# Nanobody replacements at the surface of a Sel1 repeat protein

Target, a gammaproteobacterial Sel1 repeat family protein (possibly one domain): MNQLNNTFSTWLHIAMLVTVSLSFTACVTTSPKMAEELQLGKRNFEAGYYKRAFQTLLPLAAAGKAEAEYAVGYMYYYGYGVAQDTDTGRFWINKAAEQKYPPAIKALQLMDQQANPAYRAKQQMELITPGVT

Starting nanobody: QVQLQESGGGLVQAGGSLRLSCAASGSIFRAIRMGWYRQAPGKQRELVAAITNNGSTNYANSVKGRFTISRDNAANTVYLQMNSLKPEDTAVYYCNVRKLKPFGEPKDYWGQGTQVTVSS

Predicted complex (target, then binder):
Amino acid sequence: MNQLNNTFSTWLHIAMLVTVSLSFTACVTTSPKMAEELQLGKRNFEAGYYKRAFQTLLPLAAAGKAEAEYAVGYMYYYGYGVAQDTDTGRFWINKAAEQKYPPAIKALQLMDQQANPAYRAKQQMELITPGVT
Amino acid sequence: QVQLQESGGGLVQAGGSLRLSCAASGSIFRAIRMGWYRQAPGKQRELVAAITNNGSTNYANSVKGRFTISRDNAANTVYLQMNSLKPEDTAVYYCNVRKLKPFGEPKDYWGQGTQVTVSS
């Protein structure tokens, strides 16, 4: 959602700057509005308004905000504000961990040790044959 | 915050049984993992048994078939039933609870430990 709006704004400027650079892409940064929405989602979650929290946090997660990706992953994993779906929960937590978000890295470590032996076997295979996959 | 208190340790003869309990002062509902660890004199602490919030269990090979972990969410308690005890099981047993948080680092809570001594 937010990426599409930023991309749309970038397209309006492309016609004017064709001679200067390859392309303009919207930088993924925390805008004042994005930071406000993150705090709103957090406050709603802490107050028990889980559907509202999910509706606020999901667009931020889709825009790549690691804290929101982790929170949405947690909410899917336990069924807060959305029907429980542990696979979708792991997907979102993995996205946050790929951005080096420490809570997500730790959460994956705990889940892989206990919840998914196949995932641990895949990780071990990647350690043995790095760069092949 | 979660505070953990172990009980049920003591002296038992080889072949005997003990049941350890770990009472939590806070909710253990949705803890991602609960477990029992032990540390014998001169050894490093090792995992004995773990149970996840979906009920999956994991046991150290040395205790498999003899020990059973269970949880009672209404009582905020996790248990370790120890049967067919051996002198090698002599250790301090620690309860552990791990909780994920939606905003912040996972939390790792430990009890103070309870002594189990198995005489030959």
């Amino acid at each position: 959602m937010n990426q599409l709006n930023n991309t749309f704004s970038t397209w309006l400027h492309i016609a004017m700057l064709v001679t200067v650079s390859l392309s303009f892409t919207a930088c993924v940064t925390t805008s004042p509005k994005m930071a406000e929405e993150l705090q709103l989602g957090k406050r709603n979650f802490e107050a028990g308004y889980y559907k509202r929290a999910f509706q606020t946090l999901l667009p931020l997660a889709a825009a790549g905000k690691a804290e929101a990706e982790y929170a949405v992953g947690y909410m899917y994993y336990y069924g807060y504000g959305v029907a429980q779906d542990t696979d979708t929960g792991r997907f979102w937590i993995n996205k946050a961990a790929e951005q080096k978000y420490p809570p997500a890295i730790k959460a994956l470590q705990l889940m892989d040790q206990q919840a998914n032996p196949a995932y641990r076997a895949k990780q071990q295979m990647e350690l043995i044959t790095p760069g092949v996959t | 915050q979660v505070q953990l208190q172990e009980s049920g340790g003591g002296l038992v003869q080889a072949g005997g049984s003990l049941r350890l309990s770990c009472a939590a002062s806070g909710s253990i509902f949705r803890a991602i993992r609960m477990g029992w660890y032990r540390q014998a004199p001169g050894k490093q602490r090792e995992l004995v048994a773990a149970i996840t919030n979906n009920g999956s269990t994991n046991y150290a090979n040395s205790v498999k078939g003899r020990f059973t972990i269970s949880r009672d969410n209404a009582a905020n308690t996790v248990y370790l039933q120890m049967n067919s005890l051996k002198p090698e099981d002599t250790a301090v047993y620690y309860c552990n609870v791990r909780k994920l948080k939606p905003f912040g680092e996972p939390k790792d809570y430990w009890g103070q430990g309870t002594q189990v001594t198995v005489s030959s």

The site is largely helical and rich in tyrosines. The binder's CDR3 lies against target Phe45, Tyr74 and Leu110, its CDR1 against Tyr77, Tyr78 and Tyr80, and its CDR2 against Gln114. Numbering is sequential along each chain, not by an antibody scheme.

All structures and outcomes are predictions, untested by experiment. Each mutant is built on and compared with the reference, the best binder so far.

## 1. Positions 30 and 100

With p.Arg30Trp and p.Leu100Val, the modelled interaction gets much weaker. No reliable binding arrangement emerges. In the reference, binder Arg30 hydrogen-bonds to target Tyr78, while binder Leu100 nestles against target Tyr74, Tyr78 and Ala107. Either replacement could be responsible.

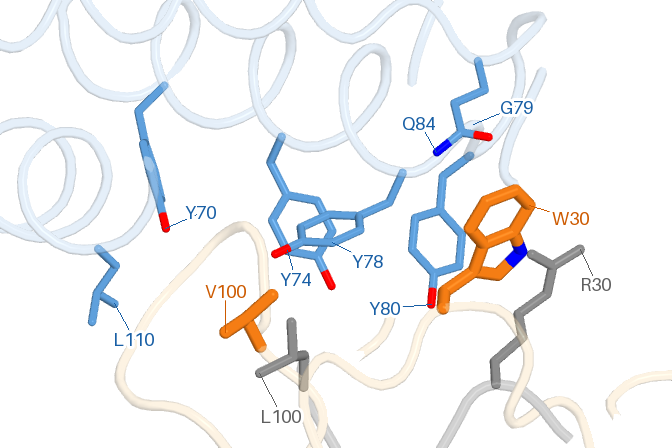
The p.Arg30Trp and p.Leu100Val replacements (old side chains gray, new orange) near target Tyr74, Tyr78 and Tyr80 (blue). In every panel, a dashed line is a polar contact in that particular model; a bond that most other predictions lack is treated as absent in the text.

## 2. Positions 33 and 100

Combining p.Arg33Lys with p.Leu100Tyr greatly weakens the modelled interaction. Binder Arg33 originally touches target Gln114, but the mutant cannot be placed with confidence. Tyrosine may be too bulky for the leucine's niche, although its effect is not isolated.

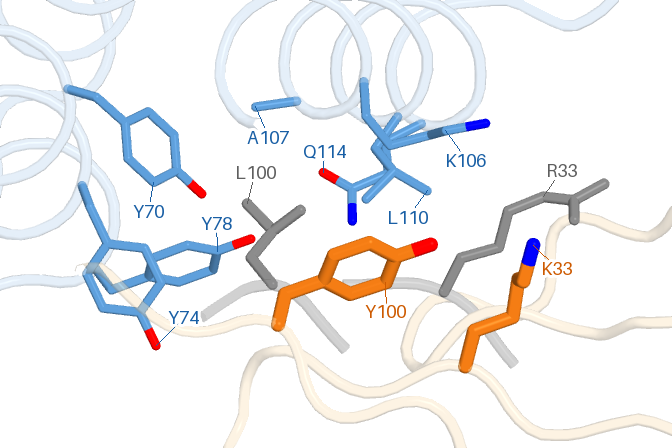
The p.Leu100Tyr and p.Arg33Lys replacements near target Tyr74, Tyr78 and Gln114.

## 3. Position 100

On its own, p.Leu100Phe makes the modelled interaction weaker. The ring keeps leucine's partners and adds target Tyr77, Leu110 and Met111, but the binder shifts. Shape appears to matter more here than added hydrophobic surface.

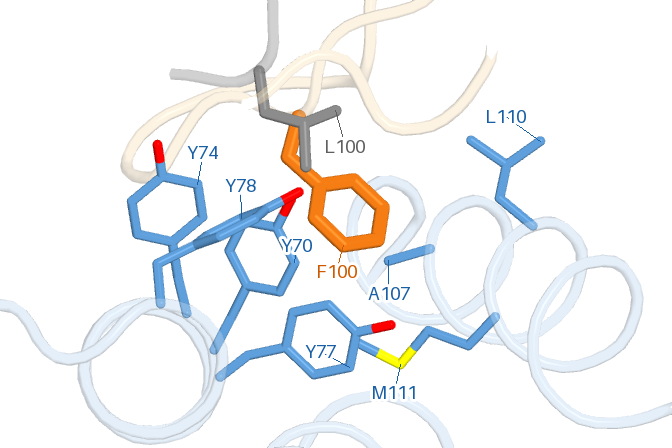
The p.Leu100Phe replacement among target Tyr74, Tyr77, Tyr78 and Met111.

## 4. Position 101

The p.Lys101Arg mutant has a stronger modelled interaction and becomes the reference. Both residues hydrogen-bond to target Tyr70 through their backbone. The benefit may be indirect, since the binder moves and its Ile32 gains contact with target Leu110.

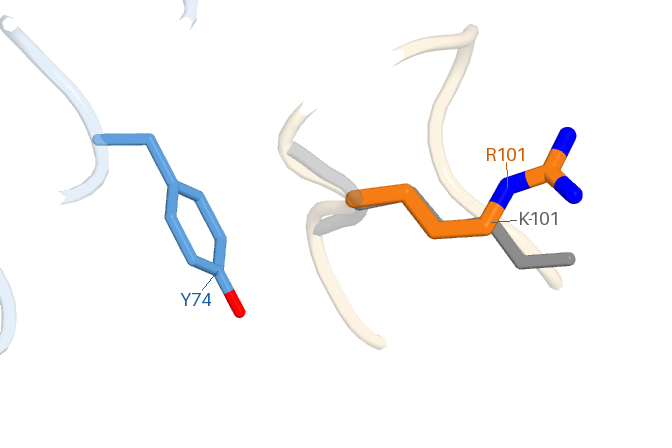
The p.Lys101Arg replacement beside target Tyr74.

## 5. Positions 32 and 103

Under p.Ile32Val and p.Phe103Tyr, the modelled interaction weakens sharply. The shorter binder Val32 keeps target Leu110 but loses packing and a backbone hydrogen bond with Gln114. Binder Tyr103 leaves target Phe45 and Leu57 and meets Glu67, suggesting that its hydroxyl suits the hydrophobic pocket poorly.

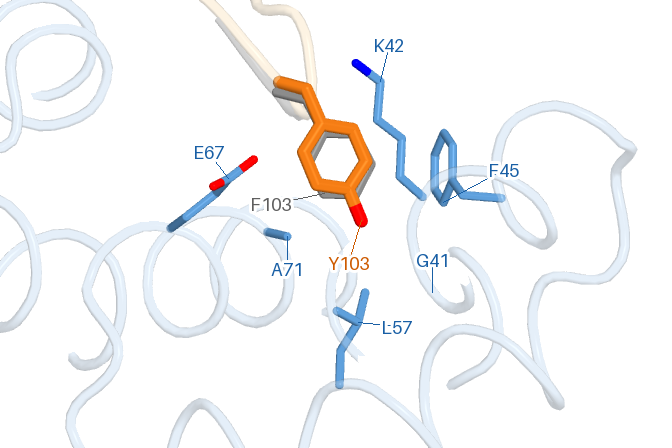
The p.Phe103Tyr replacement with target Lys42, Phe45, Leu57 and Glu67.

## 6. Position 105

With p.Glu105Asp, the modelled interaction is essentially unchanged, and the reference stays. The shorter acid trades packing against target Pro103 for contact and a salt bridge with target Lys106, with no evident net benefit.

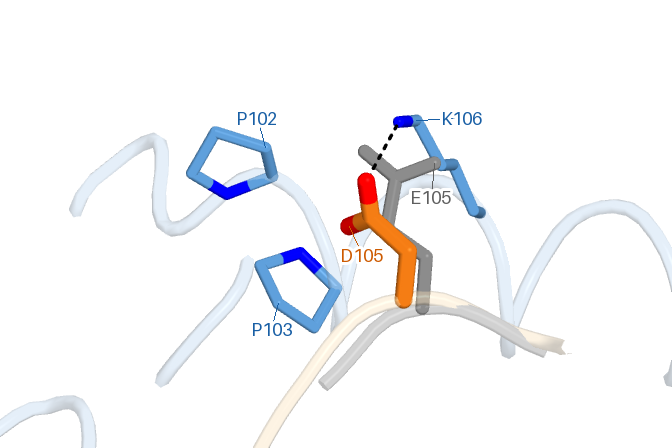
The p.Glu105Asp replacement near target Pro103 and Lys106.

## 7. Positions 52 and 98

Together, p.Thr52Ile and p.Arg98Asp strengthen the modelled interaction, and both carry forward. Binder residue 52 moves from target Gln114 to Gln113, while residue 98 stays against target Leu110 despite its reversed charge. As the binder resettles, its Ser56 backbone hydrogen-bonds to target Gln113, and its Ile32 exchanges target Gln114 for Met111. Neither replacement can be credited alone.

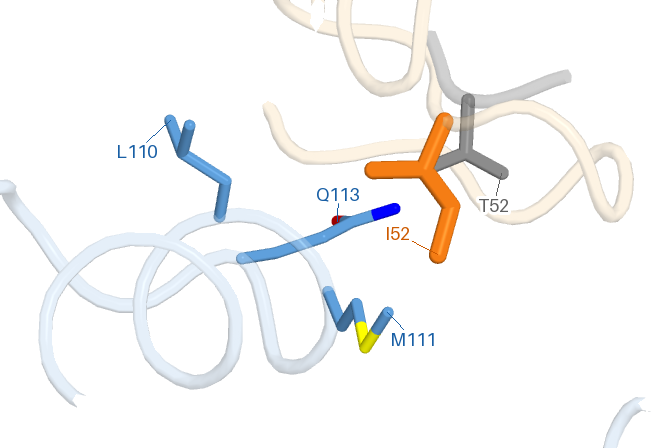
The p.Thr52Ile replacement near target Met111 and Gln113, with the old binder overlaid on the new pose.

## 8. Positions 31 and 100

The pair p.Ala31Ser and p.Leu100Phe gives a far weaker modelled interaction. Binder Ser31 gains a backbone hydrogen bond to target Tyr78, but Phe100 swaps that tyrosine for target Leu110. The displaced binder also loses Arg30's contact with target Tyr80 and the salt bridge its Glu105 now makes with target Lys106.

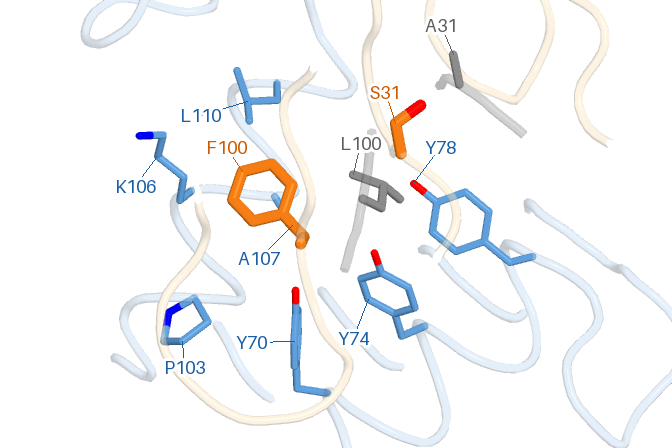
The p.Leu100Phe and p.Ala31Ser replacements near target Tyr74, Tyr78 and Leu110.

## 9. Positions 98 and 103

After p.Asp98Leu and p.Phe103Met, the modelled interaction is much weaker. No dependable pose remains to inspect. Flexible methionine may be a poor substitute for the ring against target Phe45 and Leu57, but removing the acid beside target Leu110 could also matter.

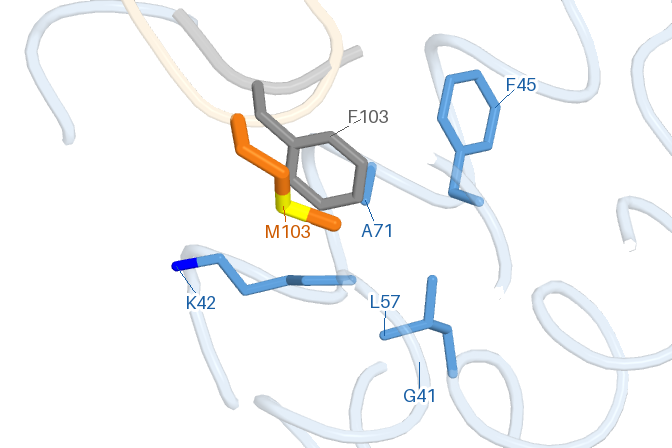
The p.Phe103Met replacement near target Phe45, Leu57 and Ala71.

## 10. Position 101

Introducing p.Arg101His leaves the modelled interaction about level, so arginine is retained. The hydrogen bond to target Tyr70 persists, as expected for a contact made by the binder's backbone.

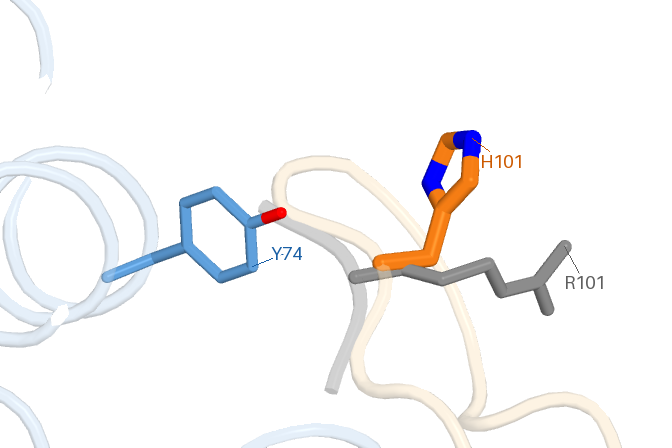
The p.Arg101His replacement beside target Tyr74.

## 11. Positions 52 and 105

The modelled interaction gets stronger with p.Ile52Ser and p.Glu105Asp, making this mutant the reference. Binder Ser52 still touches target Gln113, and Asp105 keeps the salt bridge to target Lys106 while releasing Pro103. Binder Asn58 now hydrogen-bonds to the target Gln113 backbone, as Ser56 loses its bond to that residue. Aspartate alone was neutral earlier, hinting that the small, polar serine contributes, though it is not tested separately.

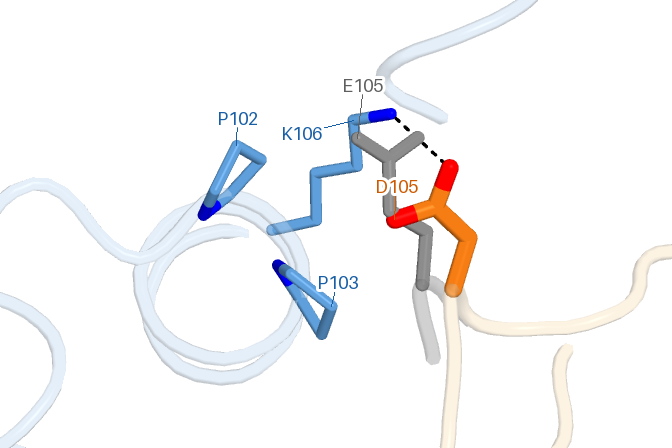
The p.Glu105Asp replacement with target Pro102, Pro103 and Lys106.

## 12. Positions 101 and 103

Pairing p.Arg101Pro with p.Phe103Tyr leaves the modelled interaction far weaker. Binder Pro101 preserves the backbone bond to target Tyr70. Binder Tyr103 hydrogen-bonds to target Glu46 but abandons Phe45, Leu57 and Ala71, probably a poor exchange. Binder Asn58 also loses its bond to target Gln113.

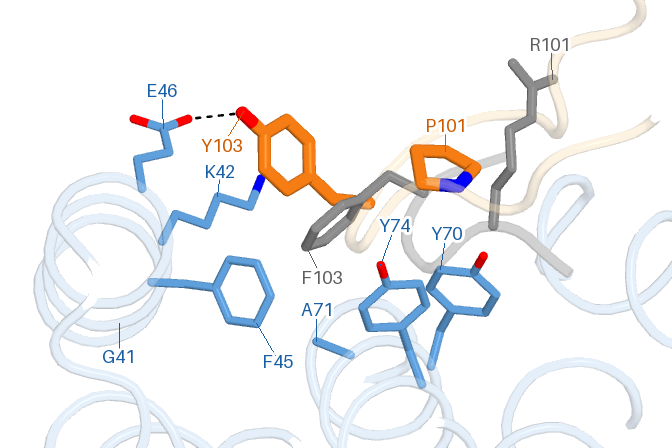
The p.Phe103Tyr and p.Arg101Pro replacements near target Phe45, Glu46 and Tyr70.

## 13. Positions 57 and 58

With p.Thr57His and p.Asn58His, the modelled interaction weakens considerably. Binder His57 only grazes target Pro117, and His58 rests on target Ala118, giving up asparagine's hydrogen bond to Gln113. The rings may be too large to sit beside that glutamine.

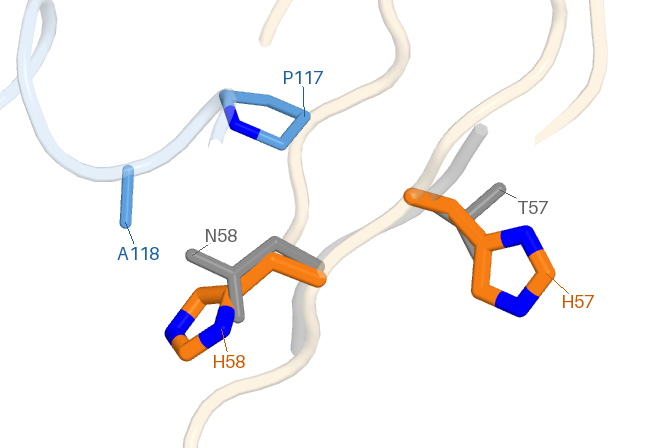
The p.Asn58His and p.Thr57His replacements near target Pro117 and Ala118, with the old binder overlaid on the new pose.

## 14. Positions 32 and 58

The mutant carrying p.Ile32Leu and p.Asn58Gly has a weaker modelled interaction. Binder Leu32 keeps target Tyr77, Leu110 and Met111, whereas Gly58 has no side chain to bond with target Gln113. The binder shifts toward target Pro117 and Ala118, and its Arg33 and Asp98 leave target Leu110. Losing the asparagine is the likelier cause.

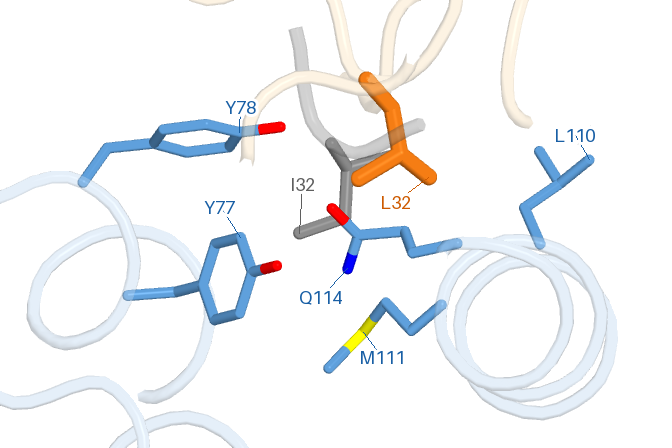
The p.Ile32Leu replacement among target Tyr77, Leu110 and Met111.

## 15. Positions 33 and 98

Applying p.Arg33Tyr and p.Asp98Asn makes the modelled interaction much weaker. In the reference, binder Arg33 and Asp98 both touch target Leu110 and hydrogen-bond to the target's Gln114 backbone and Asn116, respectively. Their successors make only glancing contacts as the binder shifts, and both bonds disappear.

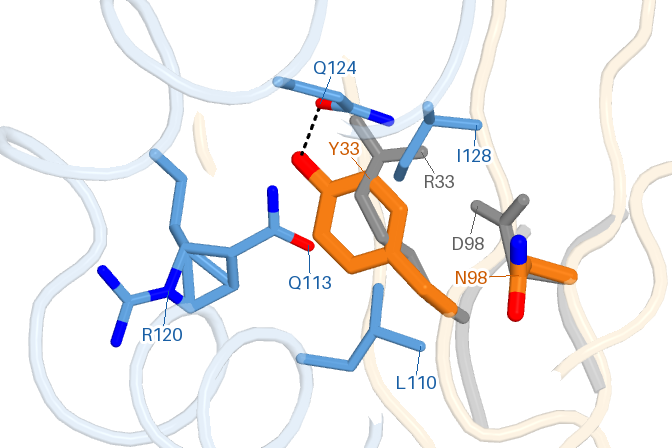
The p.Arg33Tyr and p.Asp98Asn replacements near target Leu110, Arg120 and Gln124, with the old binder overlaid on the new pose.

## 16. Positions 103 and 105

A much weaker modelled interaction follows p.Phe103Lys and p.Asp105Glu. Binder Lys103 leaves the hydrophobic pocket and pairs with target Glu46, but sits near the like charge of target Lys42. Binder Glu105 keeps the salt bridge to target Lys106, so the lysine replacement is the more plausible cause.

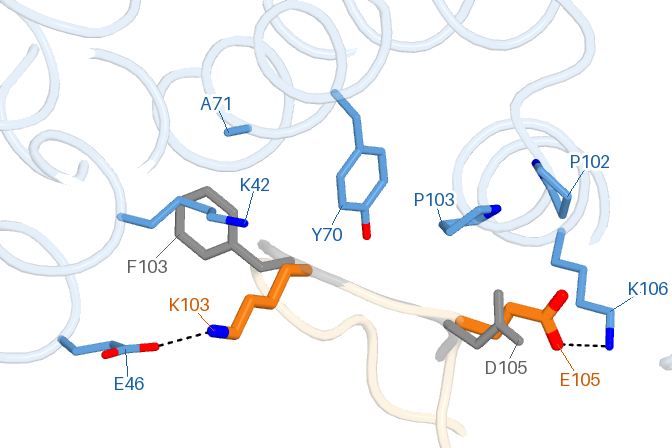
The p.Phe103Lys and p.Asp105Glu replacements near target Lys42, Glu46 and Lys106.

## What the predictions favor

The best design is mutant 11, which carries p.Thr52Ser, p.Arg98Asp, p.Lys101Arg and p.Glu105Asp. Its modelled interaction is far stronger than the starting nanobody's, and its interface is confidently predicted.

Final nanobody: QVQLQESGGGLVQAGGSLRLSCAASGSIFRAIRMGWYRQAPGKQRELVAAISNNGSTNYANSVKGRFTISRDNAANTVYLQMNSLKPEDTAVYYCNVDKLRPFGDPKDYWGQGTQVTVSS

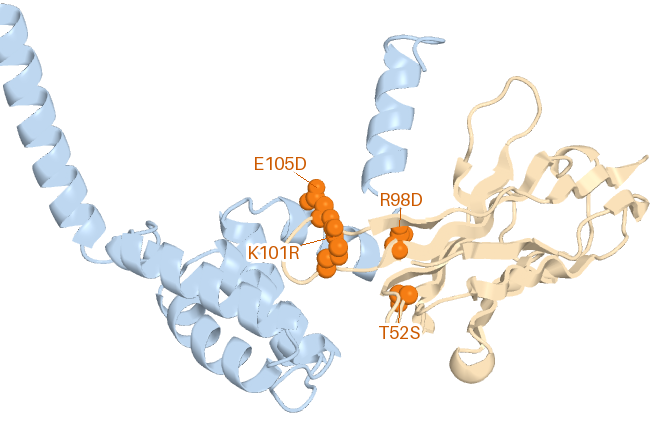
The final complex, with the target pale blue, the binder pale orange and side chains that differ from the start as orange spheres.

The predictions favor a closely fitted hydrophobic core. Binder Leu100 sits against target Tyr74, Tyr78 and Ala107, binder Phe103 against target Phe45, Leu57 and Ala71, and binder Ile32 against target Tyr77, Leu110 and Met111.

Around this core, they favor polar side chains. Binder Arg30 bonds to target Tyr78 and Tyr80, while binder Arg33, Asn58 and Asp98 bond to target Gln114, Gln113 and Asn116, respectively, with a small serine at binder position 52. Either acid at binder position 105 can pair with target Lys106. Binder position 101 works through its backbone, with arginine and histidine faring alike.

The predictions argue against aromatic bulk at binder position 100, giving up Phe103's packing for polar contacts, and removing Asn58's hydrogen bond. The last two cautions rest on paired replacements and are less certain.